# Tuning an antibody against succinate dehydrogenase assembly factor 2

The starting design is an antibody Fv that sits across a loop and its neighbouring helices on succinate dehydrogenase assembly factor 2 from Fastidiosibacteraceae. Nothing here is measured in a lab: the structures and the effects on binding are all computational predictions.

The target, possibly one domain of the protein: MQSDSDDTLKRIRWAARRGMLELDLVLSAYVENCYLQASDVEKQQFNRLLTCEDQDLFGWFIQSKPVDKVHNDIVKKVLQAKKDAAAKQVKSKCSSTVNKGGECD

The starting antibody: VH: QVQLVESGGGLVQPGGSLRLSCAASGFDFGFKGMSWVRQAPGKGLEWVSAIYYNGGSTYYADSVKGRFTISRDNSKNTLYLQMNSLRAEDTAVYYCARGQKANPRSAAFDVWGQGTLVTVSS VL: QSALTQPASVSGSPGQSITISCTGTSSNIGDRDDVSWYQQHPGKAPKLMIYGVSFRPSGVSNRFSGSKSGNTASLTISGLQAGDEADYYCSSWDSSKKRLVFGTGTKVEIK

Predicted structure:
């Protein structure tokens, strides 16, 4: 039970690491924060997304090229996970620095 | 359909230079990390050098540092290895190998050429 | 430049299973999940059989499986066939030496 979830996450982490820094940051946000809690349908959508070629993924996530319709929903969810992770990071920095000088960055 | 074809091998004297080329076809070359791997006659595989998909980082085995230079021209789908100050111990078949990922450090090599022989002999 | 340690040879009968070991250090196999295995027939280029410790490329038989424990990776070939007779190499990135490392190679013999 615990080891099955751990093994699954290891496989998805490997598949999501494409070797390009900016793309890896986008995909890892979804993997680490969303994948295990996603429905079985959403997991299947993400697994299928990871079978796409790197030029397609780079085009969709980094170059904002039009997304193939079959991947539209999952691409939106992955982009939202990046946005949510960035917002969480800003919130955390703001909490840390507000008490020390009223600066927030 | 996916192919890597090495060229530029041959016989050269110690201290000489050669430039190897690897022509890629059938895939998007500019999104893959690339490597050179060599094999001396009757010996095992030895990694030589690797290059990031966009050419931004290069890596070298200690035995070739300062003598060999890896480069790529993504507009020509071609990988290069400039070999200077050649030694007898550099005699090997040199393979061009494609990484599965853009960073050659984090992936295996899923496509190989047939190799080009470099012989360094006085 | 250290190599990953493999036995020089492993033999088995047709239909048997064999396992090839590949032993490294904590800076390569021990802390990496990018272990790969290559098959090489005489006069041919290497062919990728296993990547990411245990994943098979498309077109590679499910008779080939990979695993690791600690600093040792293993390739298991089940249902040995004549076509499996070849040299096998493991490889891993070494994070401390910043280099890719191949194993010493193992000749698989079918008796």
């Amino acid at each position: 039970m615990q080891s099955d979830s751990d093994d699954t996450l290891k496989r998805i982490r490997w598949a999501a690491r494409r070797g390009m820094l900016e793309l890896d940051l986008v995909l890892s946000a979804y993997v680490e924060n969303c994948y295990l809690q996603a429905s079985d349908v959403e997991k299947q959508q993400f697994n299928r997304l990871l079978t796409c070629e790197d030029q397609d993924l780079f085009g969709w996530f980094i170059q904002s090229k039009p997304v193939d319709k079959v991947h539209n929903d999952i691409v939106k969810k992955v982009l939202q996970a990046k946005k949510d992770a960035a917002a969480k990071q800003v919130k955390s920095k703001c909490s840390s620095t507000v008490n020390k000088g009223g600066e927030c960055d | 359909q996916v192919q890597l074809v090495e060229s530029g091998g041959g016989l050269v004297q110690p201290g000489g230079s050669l430039r190897l080329s690897c022509a890629a076809s059938g895939f998007d070359f500019g999104f893959k990390g690339m490597s050179w791997v060599r094999q001396a006659p009757g010996k095992g595989l030895e990694w030589v050098s690797a290059i990031y998909y966009n050419g931004g980082s290069t890596y070298y085995a200690d035995s070739v540092k300062g003598r060999f230079t890896i480069s790529r021209d993504n507009s020509k789908n071609t990988l290069y290895l400039q070999m200077n100050s050649l030694r007898a111990e550099d005699t090997a078949v040199y393979y061009c190998a494609r990484g599965q990922k853009a960073n050659p450090r984090s992936a295996a090599f899923d496509v190989w050429g047939q190799g080009t022989l470099v012989t360094v002999s006085s | 430049q250290s190599a990953l340690t493999q036995p020089a040879s492993v033999s088995g009968s047709p239909g048997q299973s064999i396992t090839i070991s590949c032993t490294g250090t904590s800076s390569n196999i021990g802390d990496r999940d990018d272990v790969s295995w290559y098959q090489q027939h005489p006069g041919k280029a290497p062919k990728l059989m296993i990547y990411g410790v245990s994943f098979r490329p498309s077109g590679v038989s499910n008779r080939f499986s990979g695993s690791k424990s600690g600093n040792t990776a293993s390739l298991t070939i089940s249902g040995l066939q004549a076509g499996d007779e070849a040299d096998y190499y493991c490889s891993s990135w070494d994070s401390s030496k910043k280099r890719l490392v191949f194993g010493t190679g193992t000749k698989v013999e079918i008796k």

Antibody residues are marked HC (heavy chain) or LC (light chain) and numbered sequentially along each chain. Unmarked residues are the target's.

HC CDR3 lies along the Arg17–Met20 loop, hydrogen bonding to its backbone. On one side, HC CDR1 meets Met20 and the helix bearing Asp54, Gln55 and Phe58. On the other, the LC covers Arg11 and Trp14. Each variant is built from and compared with the incumbent, the best design so far.

## HC Asp28His

HC Asp28, in CDR1, rests against Gln55. What does histidine do there?

The variant is more likely to bind, by the model, and becomes the incumbent. Histidine keeps the contact and adds a hydrogen bond to Gln55. Removing a negative charge near an acidic stretch of the target may also help.

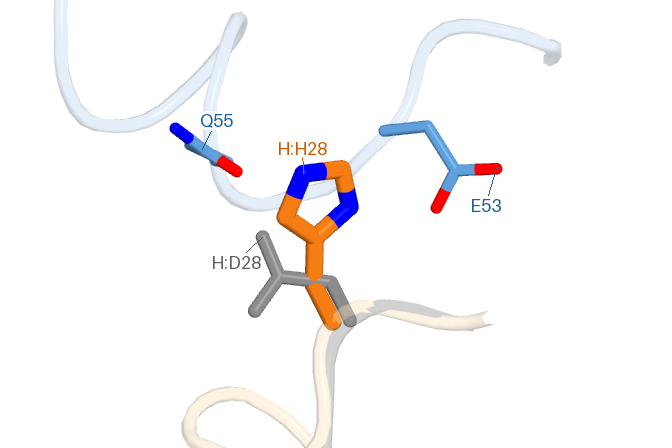
HC Asp28His near Glu53 and Gln55, with the old binder laid onto the new pose; close-ups show old side chains in gray, new ones in orange and target residues in blue. Only one of the repeated predictions is pictured each time, with dashes for its possible hydrogen bonds; the text goes by what most predictions agree on, which may be fewer bonds.

## HC Ala102Ser

HC Ala102, in CDR3, touches Gly19 and forms a backbone-to-backbone hydrogen bond with Arg18. How is an added hydroxyl received?

Binding becomes far less likely, by the model, and no reliable pose emerges. With the backbones so close, there may be no room or partner for a polar group.

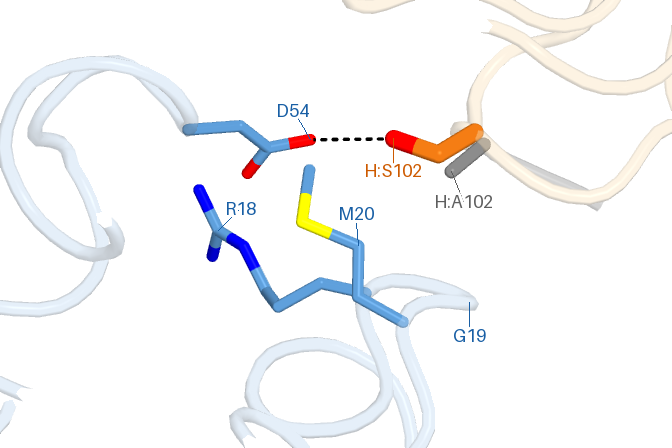
HC Ala102Ser with Arg18, Gly19, Met20 and Asp54.

## HC Gln100Ile

HC Gln100, in CDR3, leans on Trp14. What about a branched, hydrophobic replacement?

The model finds binding about as likely, so the incumbent stays. Isoleucine makes no lasting contact, and the antibody repositions. LC Asp33 and LC Asp34 gain hydrogen bonds with Trp14, while LC Asp33 loses a salt bridge to Arg17. These changes may cancel out.

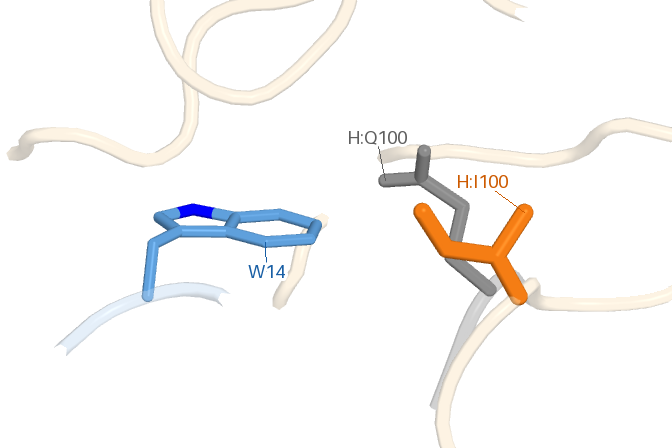
HC Gln100Ile beside Trp14.

## LC Lys98Asn

LC Lys98, in CDR3, has no consistent contact with the target. Does its charge matter?

The predicted chance of binding hardly moves, and the mutation is not kept. Asparagine also stays clear of the target, which probably explains the indifference.

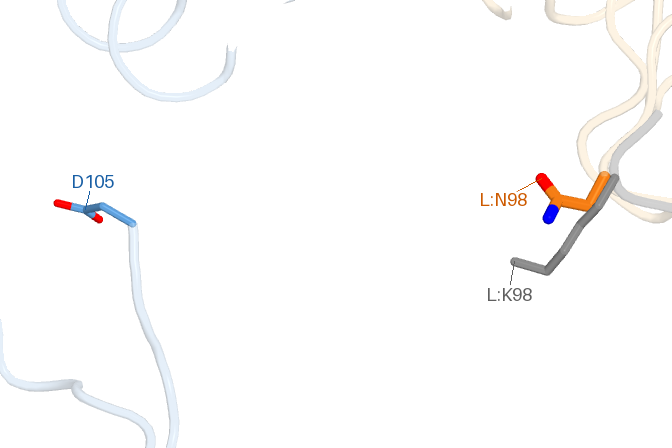
LC Lys98Asn with Asp105.

## HC Lys101Tyr

HC Lys101, in CDR3, lies along Trp14, Arg17 and Arg18. It hydrogen bonds to the backbone of Trp14 and Arg17, despite the latter's nearby positive charge. How does an aromatic ring fare?

By the model, this variant is much less likely to bind, and its placement is uncertain. A rigid ring probably cannot reproduce lysine's flexible reach to the backbone carbonyls.

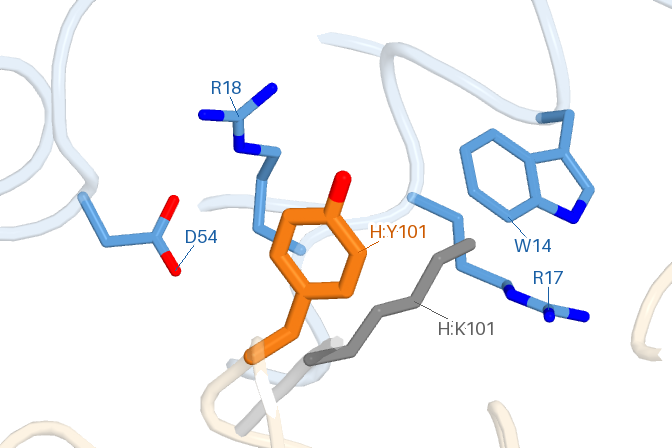
HC Lys101Tyr with Trp14, Arg17, Arg18 and Asp54.

## HC Phe31Asn, HC Tyr52Phe, LC Asp33Gln and LC Gly52Ser

HC Phe31 nestles among Met20, Asp54, Gln55 and Phe58, and HC Tyr52, in CDR2, hydrogen bonds to the Gly19 backbone. LC Asp33, in CDR1, pairs with Arg17, while LC Gly52, in CDR2, grazes Trp14. What happens when all four change?

Predicted odds of binding fall steeply, and the model settles on no clear arrangement. The variant gives up a well-seated ring, a hydroxyl and a charge together, so no single loss can be blamed.

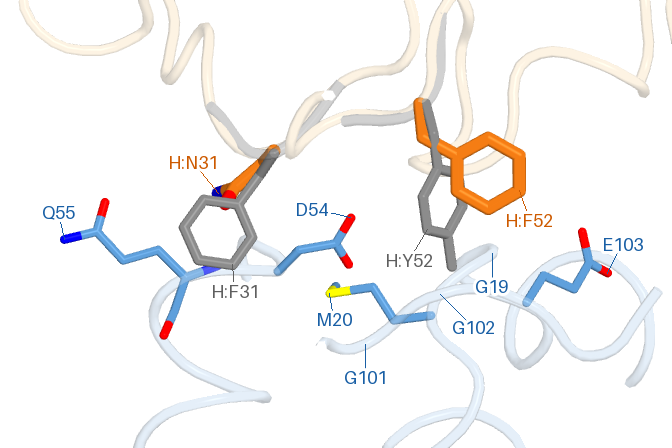
HC Phe31Asn and HC Tyr52Phe near Gly19, Met20, Asp54 and Gln55, with the variant laid onto the earlier pose.

## HC Phe31Ile, HC Tyr52His, HC Gln100Asn and HC Asn103Asp

HC Phe31 and HC Tyr52 hold the contacts just described, HC Gln100 touches Trp14, and HC Asn103, in CDR3, lies against Gly19. How does this set compare?

It is far less likely to bind, by the model, and yields no trustworthy pose. Isoleucine may fill the phenylalanine's space poorly, but the other mutations could matter as much.

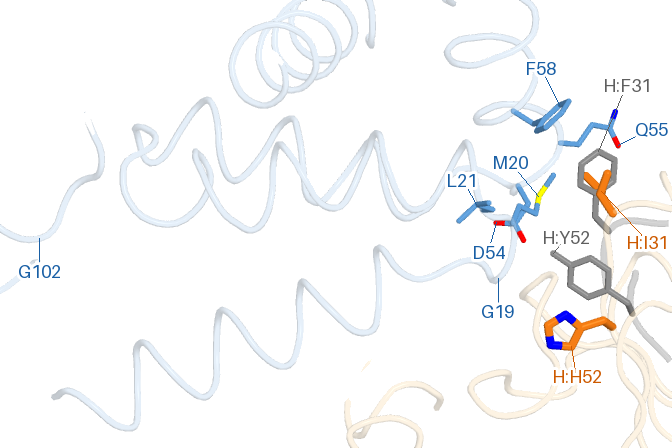
HC Phe31Ile and HC Tyr52His near Gly19, Met20, Asp54, Gln55 and Phe58.

## HC Tyr59His

HC Tyr59, in CDR2, only brushes Asp105 at the end of the target chain. Does a smaller ring change anything?

The model sees no real difference in the likelihood of binding, and the incumbent stands. Histidine loses that faint contact, which presumably contributed little.

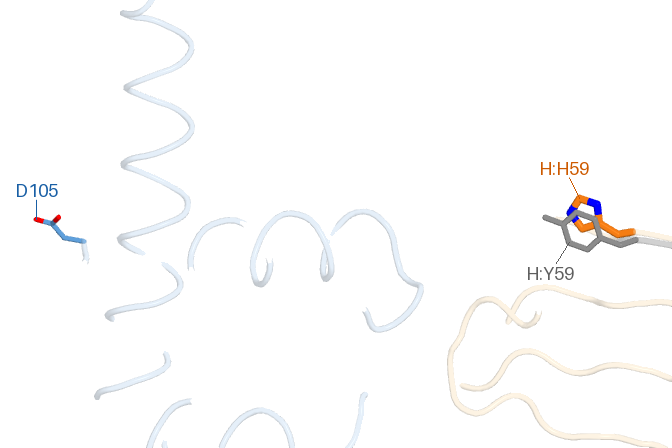
HC Tyr59His with Asp105.

## HC Ala107Gly

HC Ala107, in CDR3, has no regular partner on the target. What comes of deleting its methyl group?

The model rates binding more likely, making this the new incumbent. Glycine makes no firm contact either, but HC Gln100 switches from leaning on Trp14 to hydrogen bonding with it, and LC Asp34 settles against the same residue. Extra room or flexibility may let these neighbours adjust.

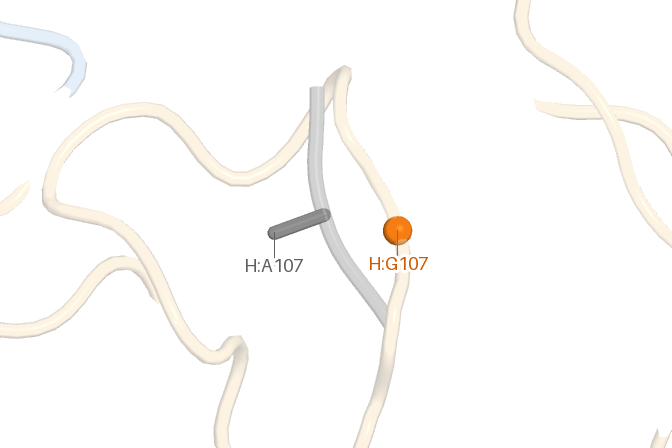
A close-up of HC Ala107Gly, with no target residue near enough to draw.

## HC Lys101Gly

HC Lys101 still lies along Trp14, Arg17 and Arg18, bonded to the target backbone. What if its side chain is removed?

The variant is much less likely to bind, by the model, which cannot place it dependably. Glycine ends the charge repulsion with Arg17, but the lost packing and hydrogen bonds appear to matter more.

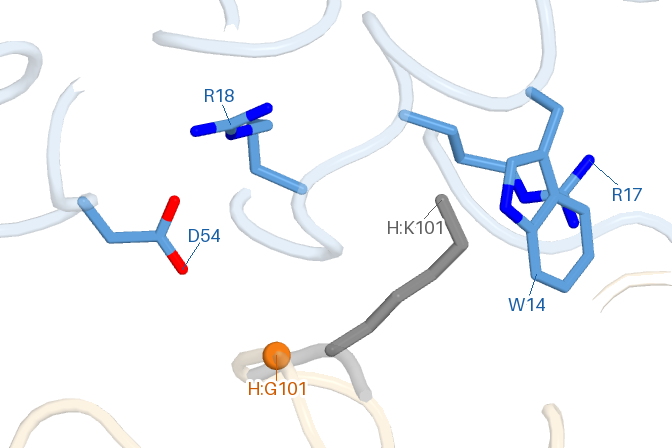
HC Lys101Gly with Trp14, Arg17, Arg18 and Asp54.

## HC Gly33Ala, HC Tyr52Asn, LC Phe55Tyr and LC Leu100Ile

HC Tyr52 bonds to the Gly19 backbone, and LC Phe55, in CDR2, covers Lys10, Arg11 and Trp14. HC Gly33 (CDR1) and LC Leu100 (CDR3) make no persistent contact. What is the combined effect?

Together they make binding more likely, by the model, and all four enter the incumbent. LC Tyr55 touches only Arg11, and the other new residues stay off the target. HC Gln100 trades its Trp14 hydrogen bond back for packing. The contacts do not explain the gain, and no one mutation can be credited, but the HC Tyr52 hydrogen bond is evidently dispensable here.

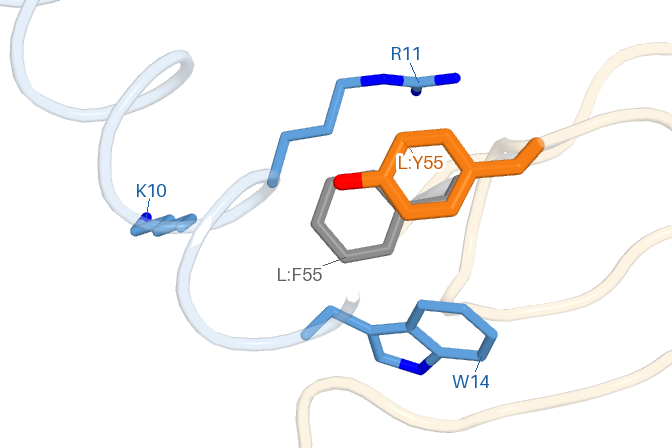
LC Phe55Tyr with Lys10, Arg11 and Trp14.

## HC Lys101Arg

HC Lys101 now touches Trp14 and Arg17 and bonds to the backbone of both. Is arginine equivalent?

The model judges it less likely to bind, so lysine stays. Arginine preserves the hydrogen bonds and also reaches Arg18, but HC Gln100 loses contact with Trp14. The bulkier tip may crowd a site that fits lysine closely.

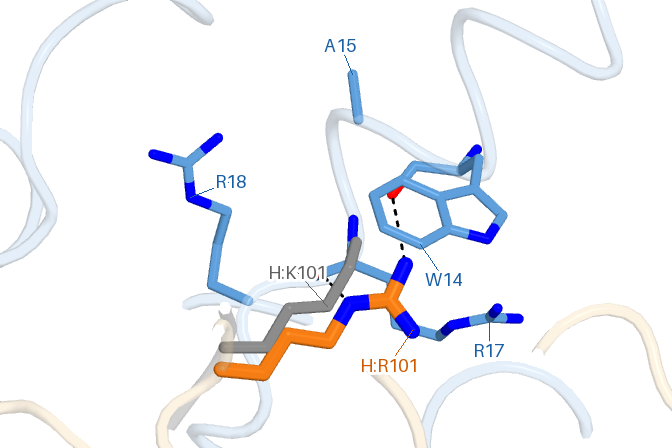
HC Lys101Arg with Trp14, Ala15, Arg17 and Arg18.

## HC Gly107Glu

HC Gly107 skims Trp14 in the incumbent. How does a longer, acidic residue do?

The modelled likelihood of binding drops, and glycine is retained. Glutamate finds no stable partner on the target. Since glycine also beat alanine, this spot seems to favor minimal bulk.

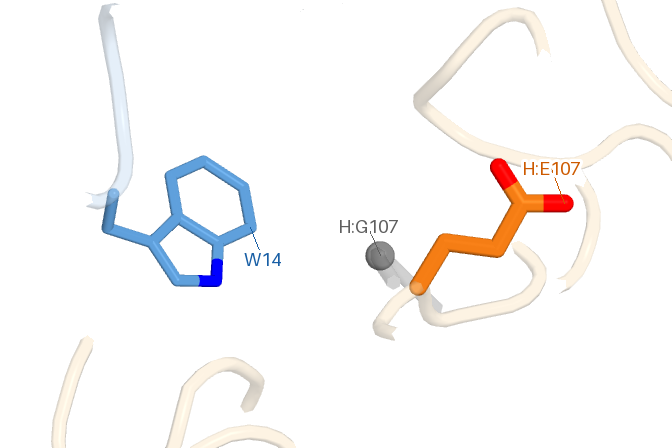
HC Gly107Glu beside Trp14.

## HC Phe31Arg, HC Asn103Gln, HC Ser106Phe and LC Tyr55Phe

HC Phe31 sits in its patch beside Met20 and Phe58, HC Asn103 touches Gly19, HC Ser106 in CDR3 grazes Arg17, and LC Tyr55 meets Arg11. Where do these replacements lead?

They leave the antibody far less likely to bind, by the model, and move it on the target. HC Arg31 forms a salt bridge with Glu53, HC Phe106 meets Arg17 and Gly19, and LC Phe55 regains Lys10 and Trp14. However, the HC Phe31 patch is vacated, HC His28 leaves Gln55, HC Lys101 stops lying against Arg17, and HC Gln103 only skims the loop. The new contacts apparently cannot make up for the old.

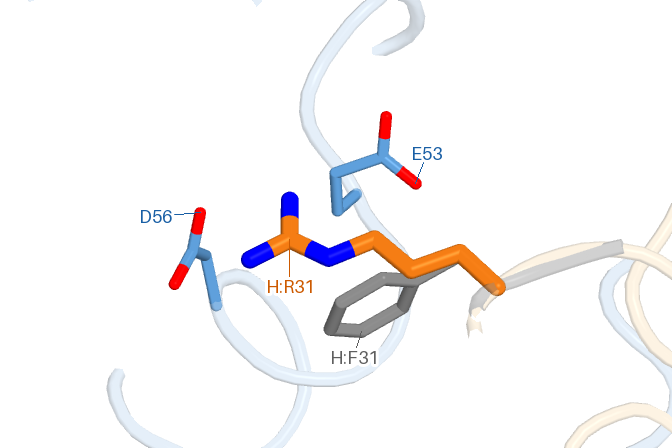
HC Phe31Arg with Glu53 and Asp56, with the old binder laid onto the new pose.

## HC Lys101Ser, HC Asn103Thr, LC Asp34Asn and LC Tyr51Asp

HC Lys101 holds Trp14 and Arg17, and HC Asn103 touches Gly19. LC Asp34, in CDR1, hydrogen bonds to Trp14, which also rests against framework residue LC Tyr51. What follows from changing them together?

Binding is much less likely, by the model, with no convincing pose. Much of the support around Trp14 changes at once, although earlier variants suggest that losing the lysine could be enough.

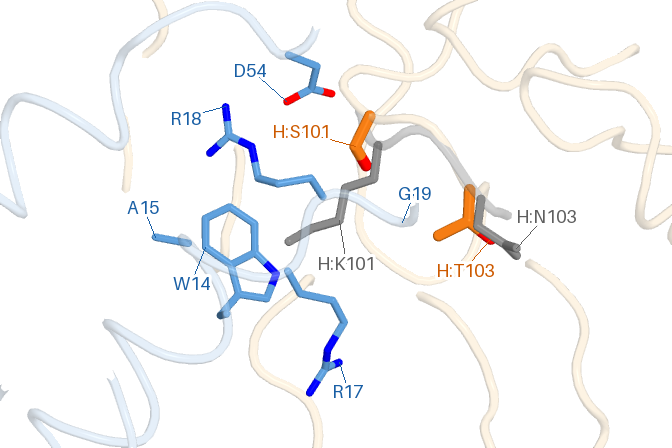
HC Lys101Ser and HC Asn103Thr near Trp14, Arg17, Arg18 and Gly19.

## The best design and what the target wants

The best design carries HC Asp28His, HC Gly33Ala, HC Tyr52Asn, HC Ala107Gly, LC Phe55Tyr and LC Leu100Ile. By the model, it is far more likely to bind than the starting antibody, and its interface is predicted with confidence.

Its sequence: VH: QVQLVESGGGLVQPGGSLRLSCAASGFHFGFKAMSWVRQAPGKGLEWVSAINYNGGSTYYADSVKGRFTISRDNSKNTLYLQMNSLRAEDTAVYYCARGQKANPRSGAFDVWGQGTLVTVSS VL: QSALTQPASVSGSPGQSITISCTGTSSNIGDRDDVSWYQQHPGKAPKLMIYGVSYRPSGVSNRFSGSKSGNTASLTISGLQAGDEADYYCSSWDSSKKRIVFGTGTKVEIK

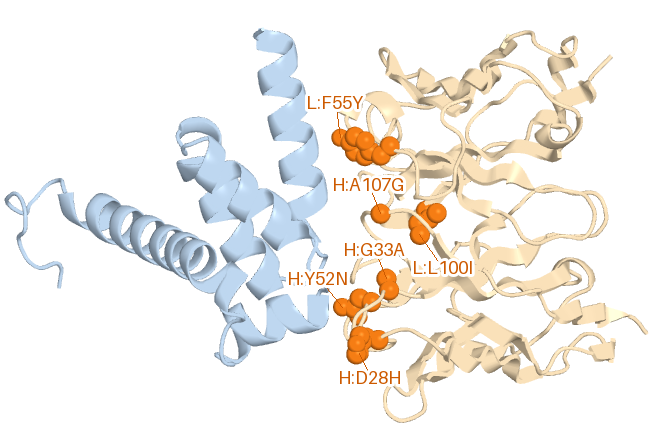
The whole final complex, with the target pale blue, the antibody pale orange and side chains that differ from the start as orange spheres.

The predictions favor a close fit to the target backbone from Trp14 to Gly19. That means lysine at HC 101 for its slender reach and hydrogen bonds, alanine at HC 102 against the loop, and glycine at HC 107.

On one flank, they favor histidine at HC 28 to bond with Gln55, and the HC Phe31 ring between Met20 and Phe58, though that ring is only ever changed alongside other residues. On the other, the best design surrounds Trp14 with HC Gln100, LC Asp34 and LC Tyr51, and pairs Arg17 with acidic LC Asp33. Of these, only HC Gln100 is tested alone, and it tolerates isoleucine.

The predictions argue against replacing HC Lys101, even with arginine, adding a hydroxyl at HC 102, enlarging HC 107, or trading the HC Phe31 patch for a salt bridge elsewhere.